# Reading a minibinder's interface with the MRCK beta PH domain

The starting design is a 63-residue minibinder that lays two helices against the PH domain of human serine/threonine-protein kinase MRCK beta. Every structure and binding outcome here is computed, with nothing measured in the laboratory.

Target sequence: GTAYKGHVKVPKPTGVKKGWQRAYAVVCDCKLFLYDLPEGKSTQPGVIASQVLDLRDDEFSVSSVLASDVIHATRRDIPCIFRVTASLLGAPSKTSSLLILTENENEKRKWVGILEGLQS

Starting binder sequence: NPEEEEDARIMIENLLYFIEVGEDRSEIREGIEAHRDFFIKDYGDKEFAEKFYEFEMRILEEN

The predicted pose of the binder on its target:
């Protein structure tokens, strides 16, 4: 079943202006599903996840951000950002590192707690 | 360039944040290096990047 889910922000893709974009994240069955949420009216994620990370992967880690990770983040946002590193589902040689910005520090603690629980 | 100046202001605020919270100085220096790399890669402005690097390193030394 679903361990946790919610609205987050992730960095905009490479090749577009820096900043954050809305996304929806779901942790289920030791996988992290990330869904794009285009700006506008929709609050529902699309049918297909834009990324799926395998949290059973040996490379799976959850960490605080370092100064080099967040060169464009505002000072107010930095405490609400964490990093998830894992392989893409079905591609163990393709490690992905994802920055996640949460609404506030309480939400960050909830996400990190859930994800750290899966590392055992 | 106004976009470079805005990015530089944001990066200075981030630098000051990491200094304030007591982040390891070697990690802060890596962040300053990443700022330089950004201006080289994304703006192609090596002159600004090196001047900004020297400026941020001075801030780190003074705090």
């Amino acid at each position: 079943g679903t361990a946790y889910k919610g609205h987050v922000k992730v960095p905009k893709p490479t090749g577009v202006k820096k900043g954050w974009q809305r996304a929806y994240a779901v942790v289920c069955d030791c996988k992290l599903f990330l869904y794009d949420l285009p700006e506008g009216k929709s609050t529902q994620p699309g049918v297909i996840a834009s990324q799926v990370l395998d949290l059973r992967d040996d490379e799976f880690s959850v960490s605080s951000v370092l100064a080099s990770d967040v060169i464009h983040a505002t000072r107010r946002d930095i405490p609400c950002i964490f990093r998830v590193t894992a392989s893409l589902l079905g591609a163990p040689s393709k490690t992905s590192s994802l920055l996640i910005l949460t609404e506030n520090e309480n939400e960050k603690r909830k996400w990190v707690g859930i994800l750290e629980g899966l590392q055992s | 360039n106004p976009e470079e100046e805005e990015d530089a202001r944001i990066m200075i605020e981030n630098l000051l944040y990491f200094i304030e919270v007591g982040e390891d100085r070697s990690e802060i220096r890596e962040g300053i290096e990443a700022h330089r790399d950004f201006f080289i890669k994304d703006y192609g402005d090596k002159e600004f990047a090196e001047k900004f690097y020297e400026f941020e390193m001075r801030i780190l030394e003074e705090n």

On the binder's first helix, N14 hydrogen bonds to the target backbone, Y17 rests against target R75, I78 and P79, and F18 meets target L66, A67, V70 and I78. Binder D7 and E20 form salt bridges with target K18 and R75, respectively. The second helix lies along target L66, S68, I71 and H72.

Each candidate is made from, and compared with, the working design, meaning the best one so far.

## The target loop around I71 and H72

Binder G31, on the second helix, grazes target A67, S68 and I71, while binder F38 leans on target I71 and H72. What happens to predicted binding when the binder carries G31I and F38Y?

It deteriorates sharply, and the starting design stays. The candidate has no reliable placement on the target. Crowding at position 31 or the added hydroxyl at 38 could be responsible, but this pair cannot separate them.

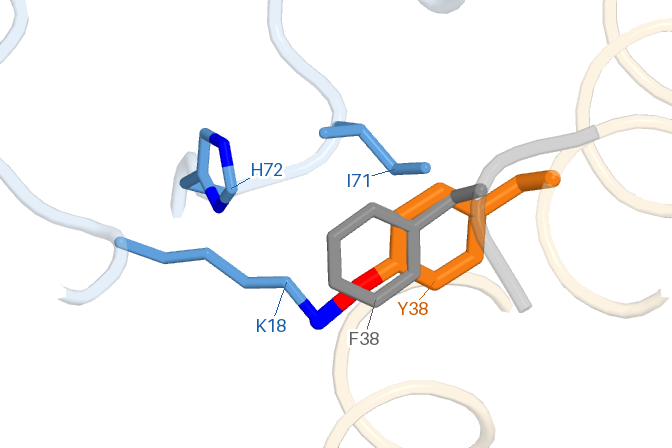
F38Y beside target K18, I71 and H72, with the old side chain gray, the new one orange and target residues blue. Each close-up shows one of several predicted models, with close polar atoms joined by dashes; the text counts only contacts that most of the models share.

Binder N14 hydrogen bonds to the backbone of target V70, I71 and A73 and touches I78. If N14Q were adopted, would it be worth keeping?

No, predicted binding declines, and the binder's position becomes uncertain. Glutamine offers the same amide on a longer arm, which probably overshoots backbone groups that have little freedom to adjust.

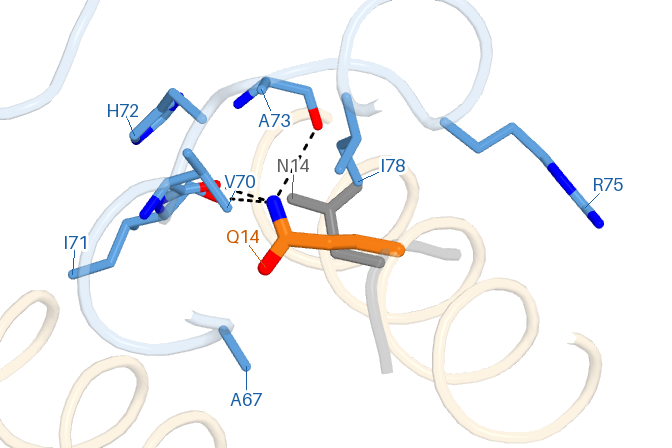
N14Q among target A67, V70, I71, H72, A73, R75 and I78.

Binder I10 lies against target H72, and binder E30 skims target S68. How do I10S and E30L alter the way the binder recognises the target?

Predicted recognition worsens slightly, so both are dropped. S10 only brushes target A73, L30 remains marginal at target S68, and binder N14 loses its hydrogen bond to target I71. Serine may give the loop less support, though neither swap is tested alone.

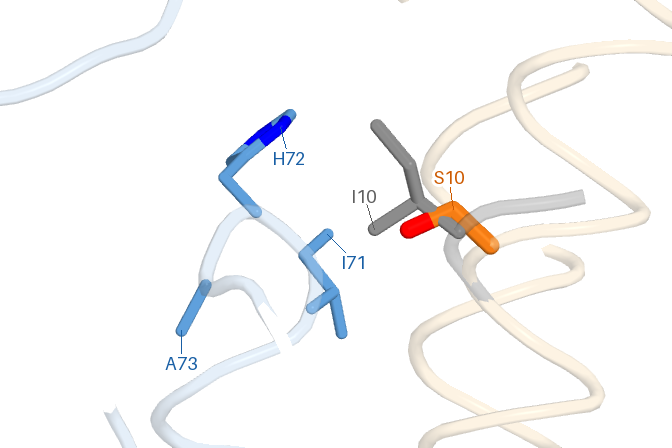
I10S near target I71, H72 and A73.

## The charged flanks at target R75 and K18

Binder E20 pairs with target R75, while E23, in the loop between the binder's helices, lightly touches target L66 and A67. What happens to binding with E20W and E23F?

It is predicted to deteriorate greatly, and neither swap is kept. No dependable pose emerges. Tryptophan cannot supply the salt bridge, and either aromatic side chain might be too bulky here.

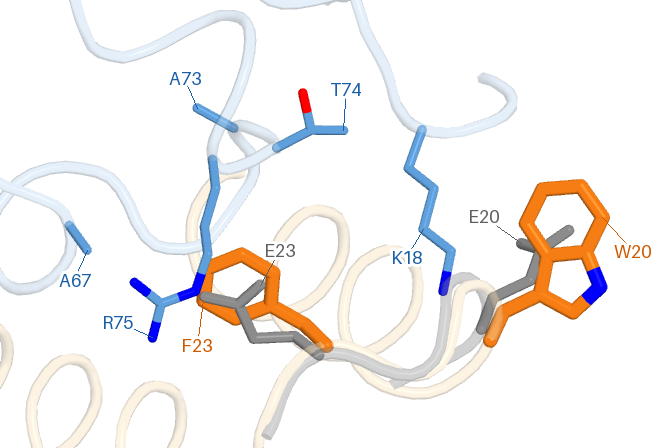
E20W and E23F with target K18, A67, A73, T74 and R75, the old binder laid onto the new pose.

On the first helix, binder D7 lies against target K18 in a salt bridge, and binder E13 just reaches target R75. Would D7E and E13D be worth keeping?

Yes, predicted binding improves, and both enter the working design. E7 retains the K18 contacts and adds a hydrogen bond to target H72. D13 settles against target R75, while binder I10 loses its packing on target H72. Both charges are preserved, so the gain plausibly comes from better-matched reach at one or both positions.

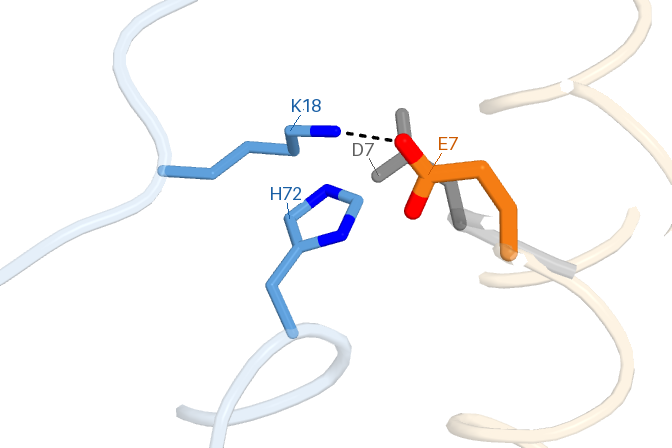
D7E beside target K18 and H72.

## The second helix and its neighbours

Binder G31 makes only glancing contact with target A67, S68 and I71. How does G31I alone alter recognition?

Predicted recognition becomes far worse, so glycine stays. The binder has no trustworthy placement, and this time F38Y plays no part. A branched side chain probably prevents the helix from approaching closely.

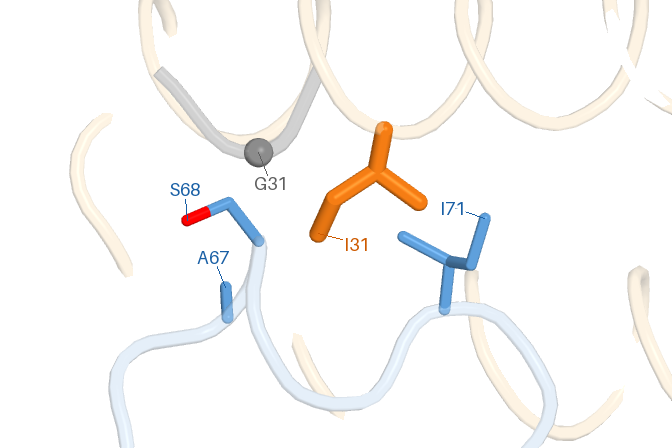
G31I facing target A67, S68 and I71.

Binder R25 has no consistent target contact, and nearby E27 rests on target L66. What happens to binding when the binder carries R25K and E27D?

Binding is expected to improve, and the working design takes both swaps. K25 still has no regular target partner, and D27 still rests on L66. These contacts do not explain the gain.

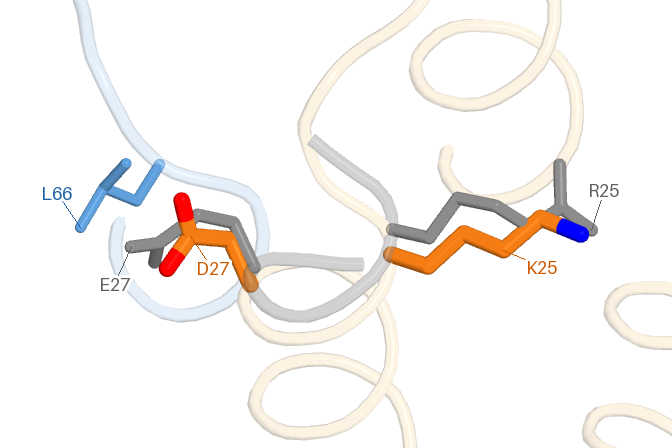
E27D and R25K shown with target L66.

Binder E7 forms a salt bridge with target K18, and binder H35 sits against target I71. If E7D and H35A were adopted, would they be worth keeping?

No, predicted binding declines. D7 preserves the salt bridge, but A35 hardly reaches I71. Binder M11 gains packing against target I71 and H72, and binder N14 gains a hydrogen bond to the backbone of target R75, yet binder F18 and D27 both lose their packing on target L66. Shortening one or both side chains may shift the binder into a poorer fit.

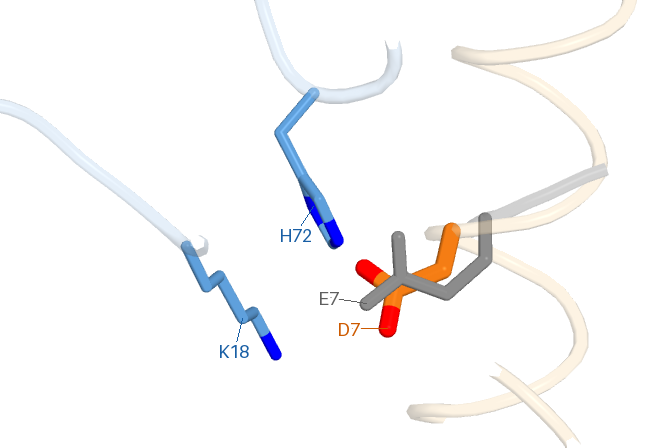
E7D beside target K18 and H72.

Binder G31 still skims target A67, S68 and I71. How does G31K alter recognition?

Modelled recognition worsens greatly, and the swap is discarded. No convincing pose is found. Flexible lysine fares much as branched isoleucine does, suggesting that space is the limitation.

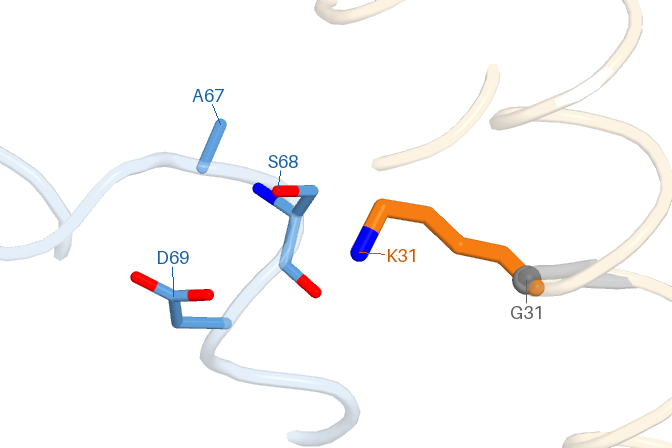
G31K with target A67, S68 and D69, the old binder laid onto the new pose.

## The binder's connecting loop

Binder E23 now brushes target V65, L66 and A67. What happens to binding with E23D?

It is predicted to improve, and D23 joins the working design. The new residue retains only a faint contact with target V65. Aspartate may suit the turn between the helices, or hold its charge clear of a nonpolar patch, but the contacts do not settle the reason.

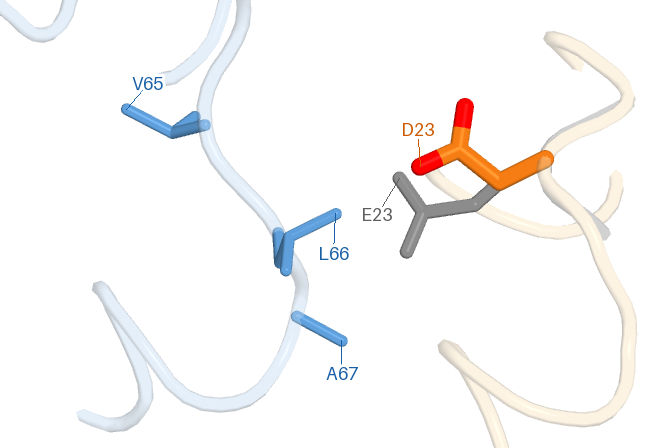
E23D near target V65, L66 and A67.

## The target surface from S68 to H72

Binder E7 pairs with target K18, and binder F38 rests on target H72. Would E7H and F38Y be worth adopting?

No, predicted binding declines steeply. H7 loses the salt bridge and only grazes target H72, while Y38 meets target K18, I71 and H72. Binder I10 and M11 gain packing on target H72 and I71, respectively, and binder D42 pairs with target K18, but binder D13 loses its packing on target R75. The missing acid at position 7 may matter, although F38Y could contribute too. Added contacts evidently do not ensure a better prediction.

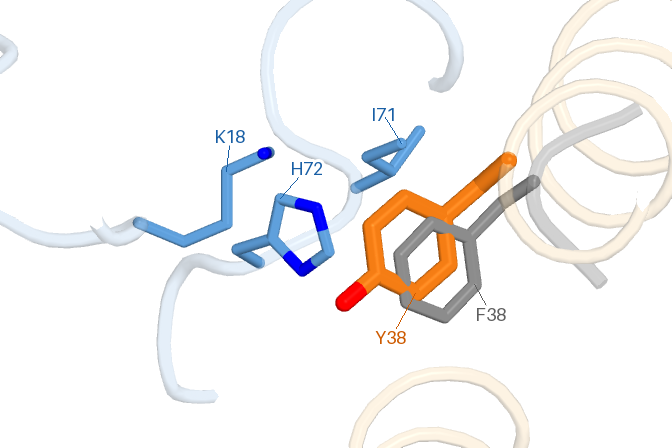
F38Y beside target K18, I71 and H72.

Binder A34, on the second helix, sits against target S68. How does A34Y alter recognition?

Predicted recognition becomes much worse, so alanine stays. The candidate cannot be placed reliably. A ring probably does not fit where a methyl group already reaches the target.

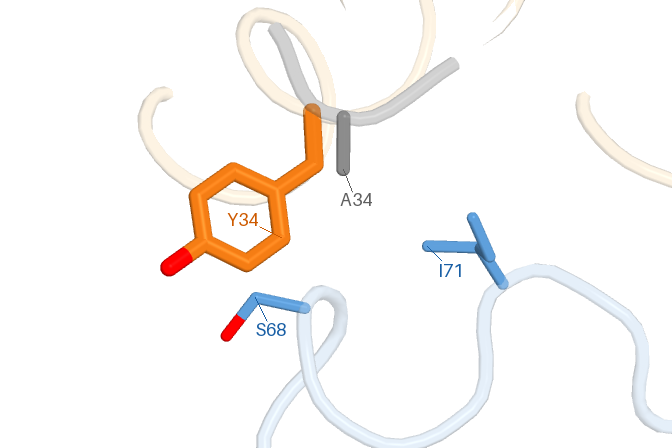
A34Y facing target S68 and I71.

Binder I10 lightly touches target I71, H72 and A73, while binder F38 lies against H72. What happens to binding with I10S and F38N?

Computed binding deteriorates sharply, and both swaps are dropped. The pose is uncertain. Smaller polar residues probably strip nonpolar cover from the target loop. The earlier candidate with I10S suffers only slightly, which casts suspicion on F38N without isolating it.

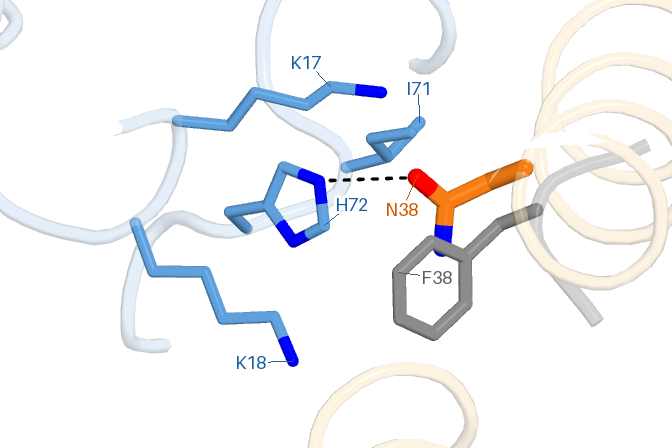
F38N with target K17, K18, I71 and H72.

Binder G31 remains just within reach of target A67, S68 and I71. If G31Y were adopted, would it be worth keeping?

No, predicted binding declines greatly, with no credible pose. Branched, charged and aromatic replacements all fare badly here, consistent with a gap too narrow for a large side chain.

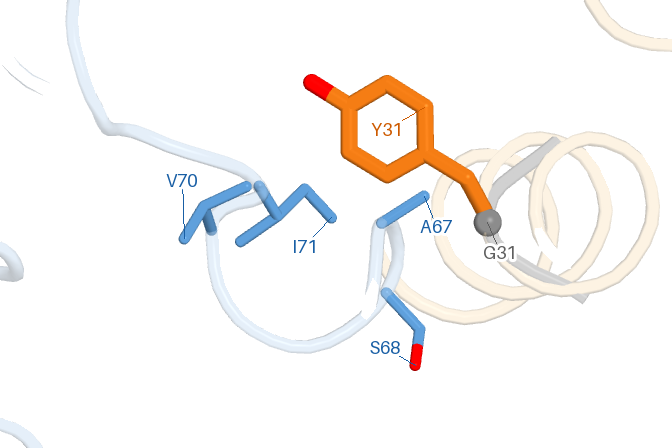
G31Y facing target A67, S68, V70 and I71.

## The whole interface

The best design carries D7E, E13D, E23D, R25K and E27D. It is predicted to bind far better than the start, with moderate confidence in the modelled interface.

Best binder sequence: NPEEEEEARIMIDNLLYFIEVGDDKSDIREGIEAHRDFFIKDYGDKEFAEKFYEFEMRILEEN

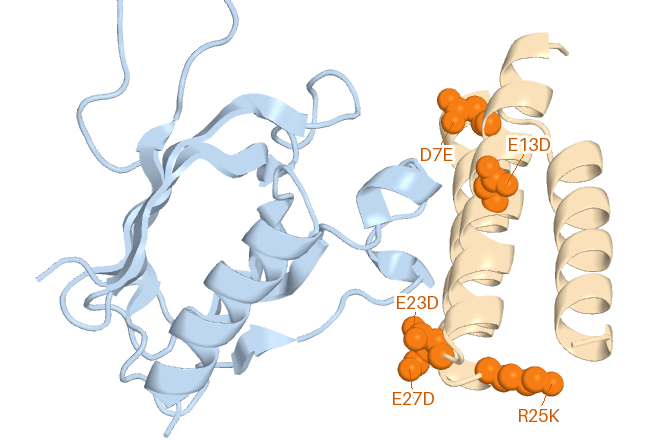
The whole final complex, with the target pale blue, the binder pale orange and side chains that differ from the start as orange spheres.

The predictions favor asparagine over glutamine at binder position 14, where it bonds to the backbone of target V70, I71 and A73. Beside it, binder Y17 and F18 provide aromatic cover around target I78, though neither is varied.

On the flanks, the favored design places acids near the target's basic residues: binder E7 at target K18, and binder D13 and E20 at target R75. Aspartate is also preferred at binder position 23, the only gain traced to a single swap. Binder D27, against target L66, is favored together with K25.

Along the second helix, the predictions favor tiny G31 and A34 near target S68, followed by the rings of H35 and F38 against target I71 and H72. They argue most clearly against bulk at binder positions 31 and 34. On the weaker evidence of paired swaps, they also discourage removing the acids at 7 and 20, trimming H35, or putting tyrosine or asparagine in place of F38.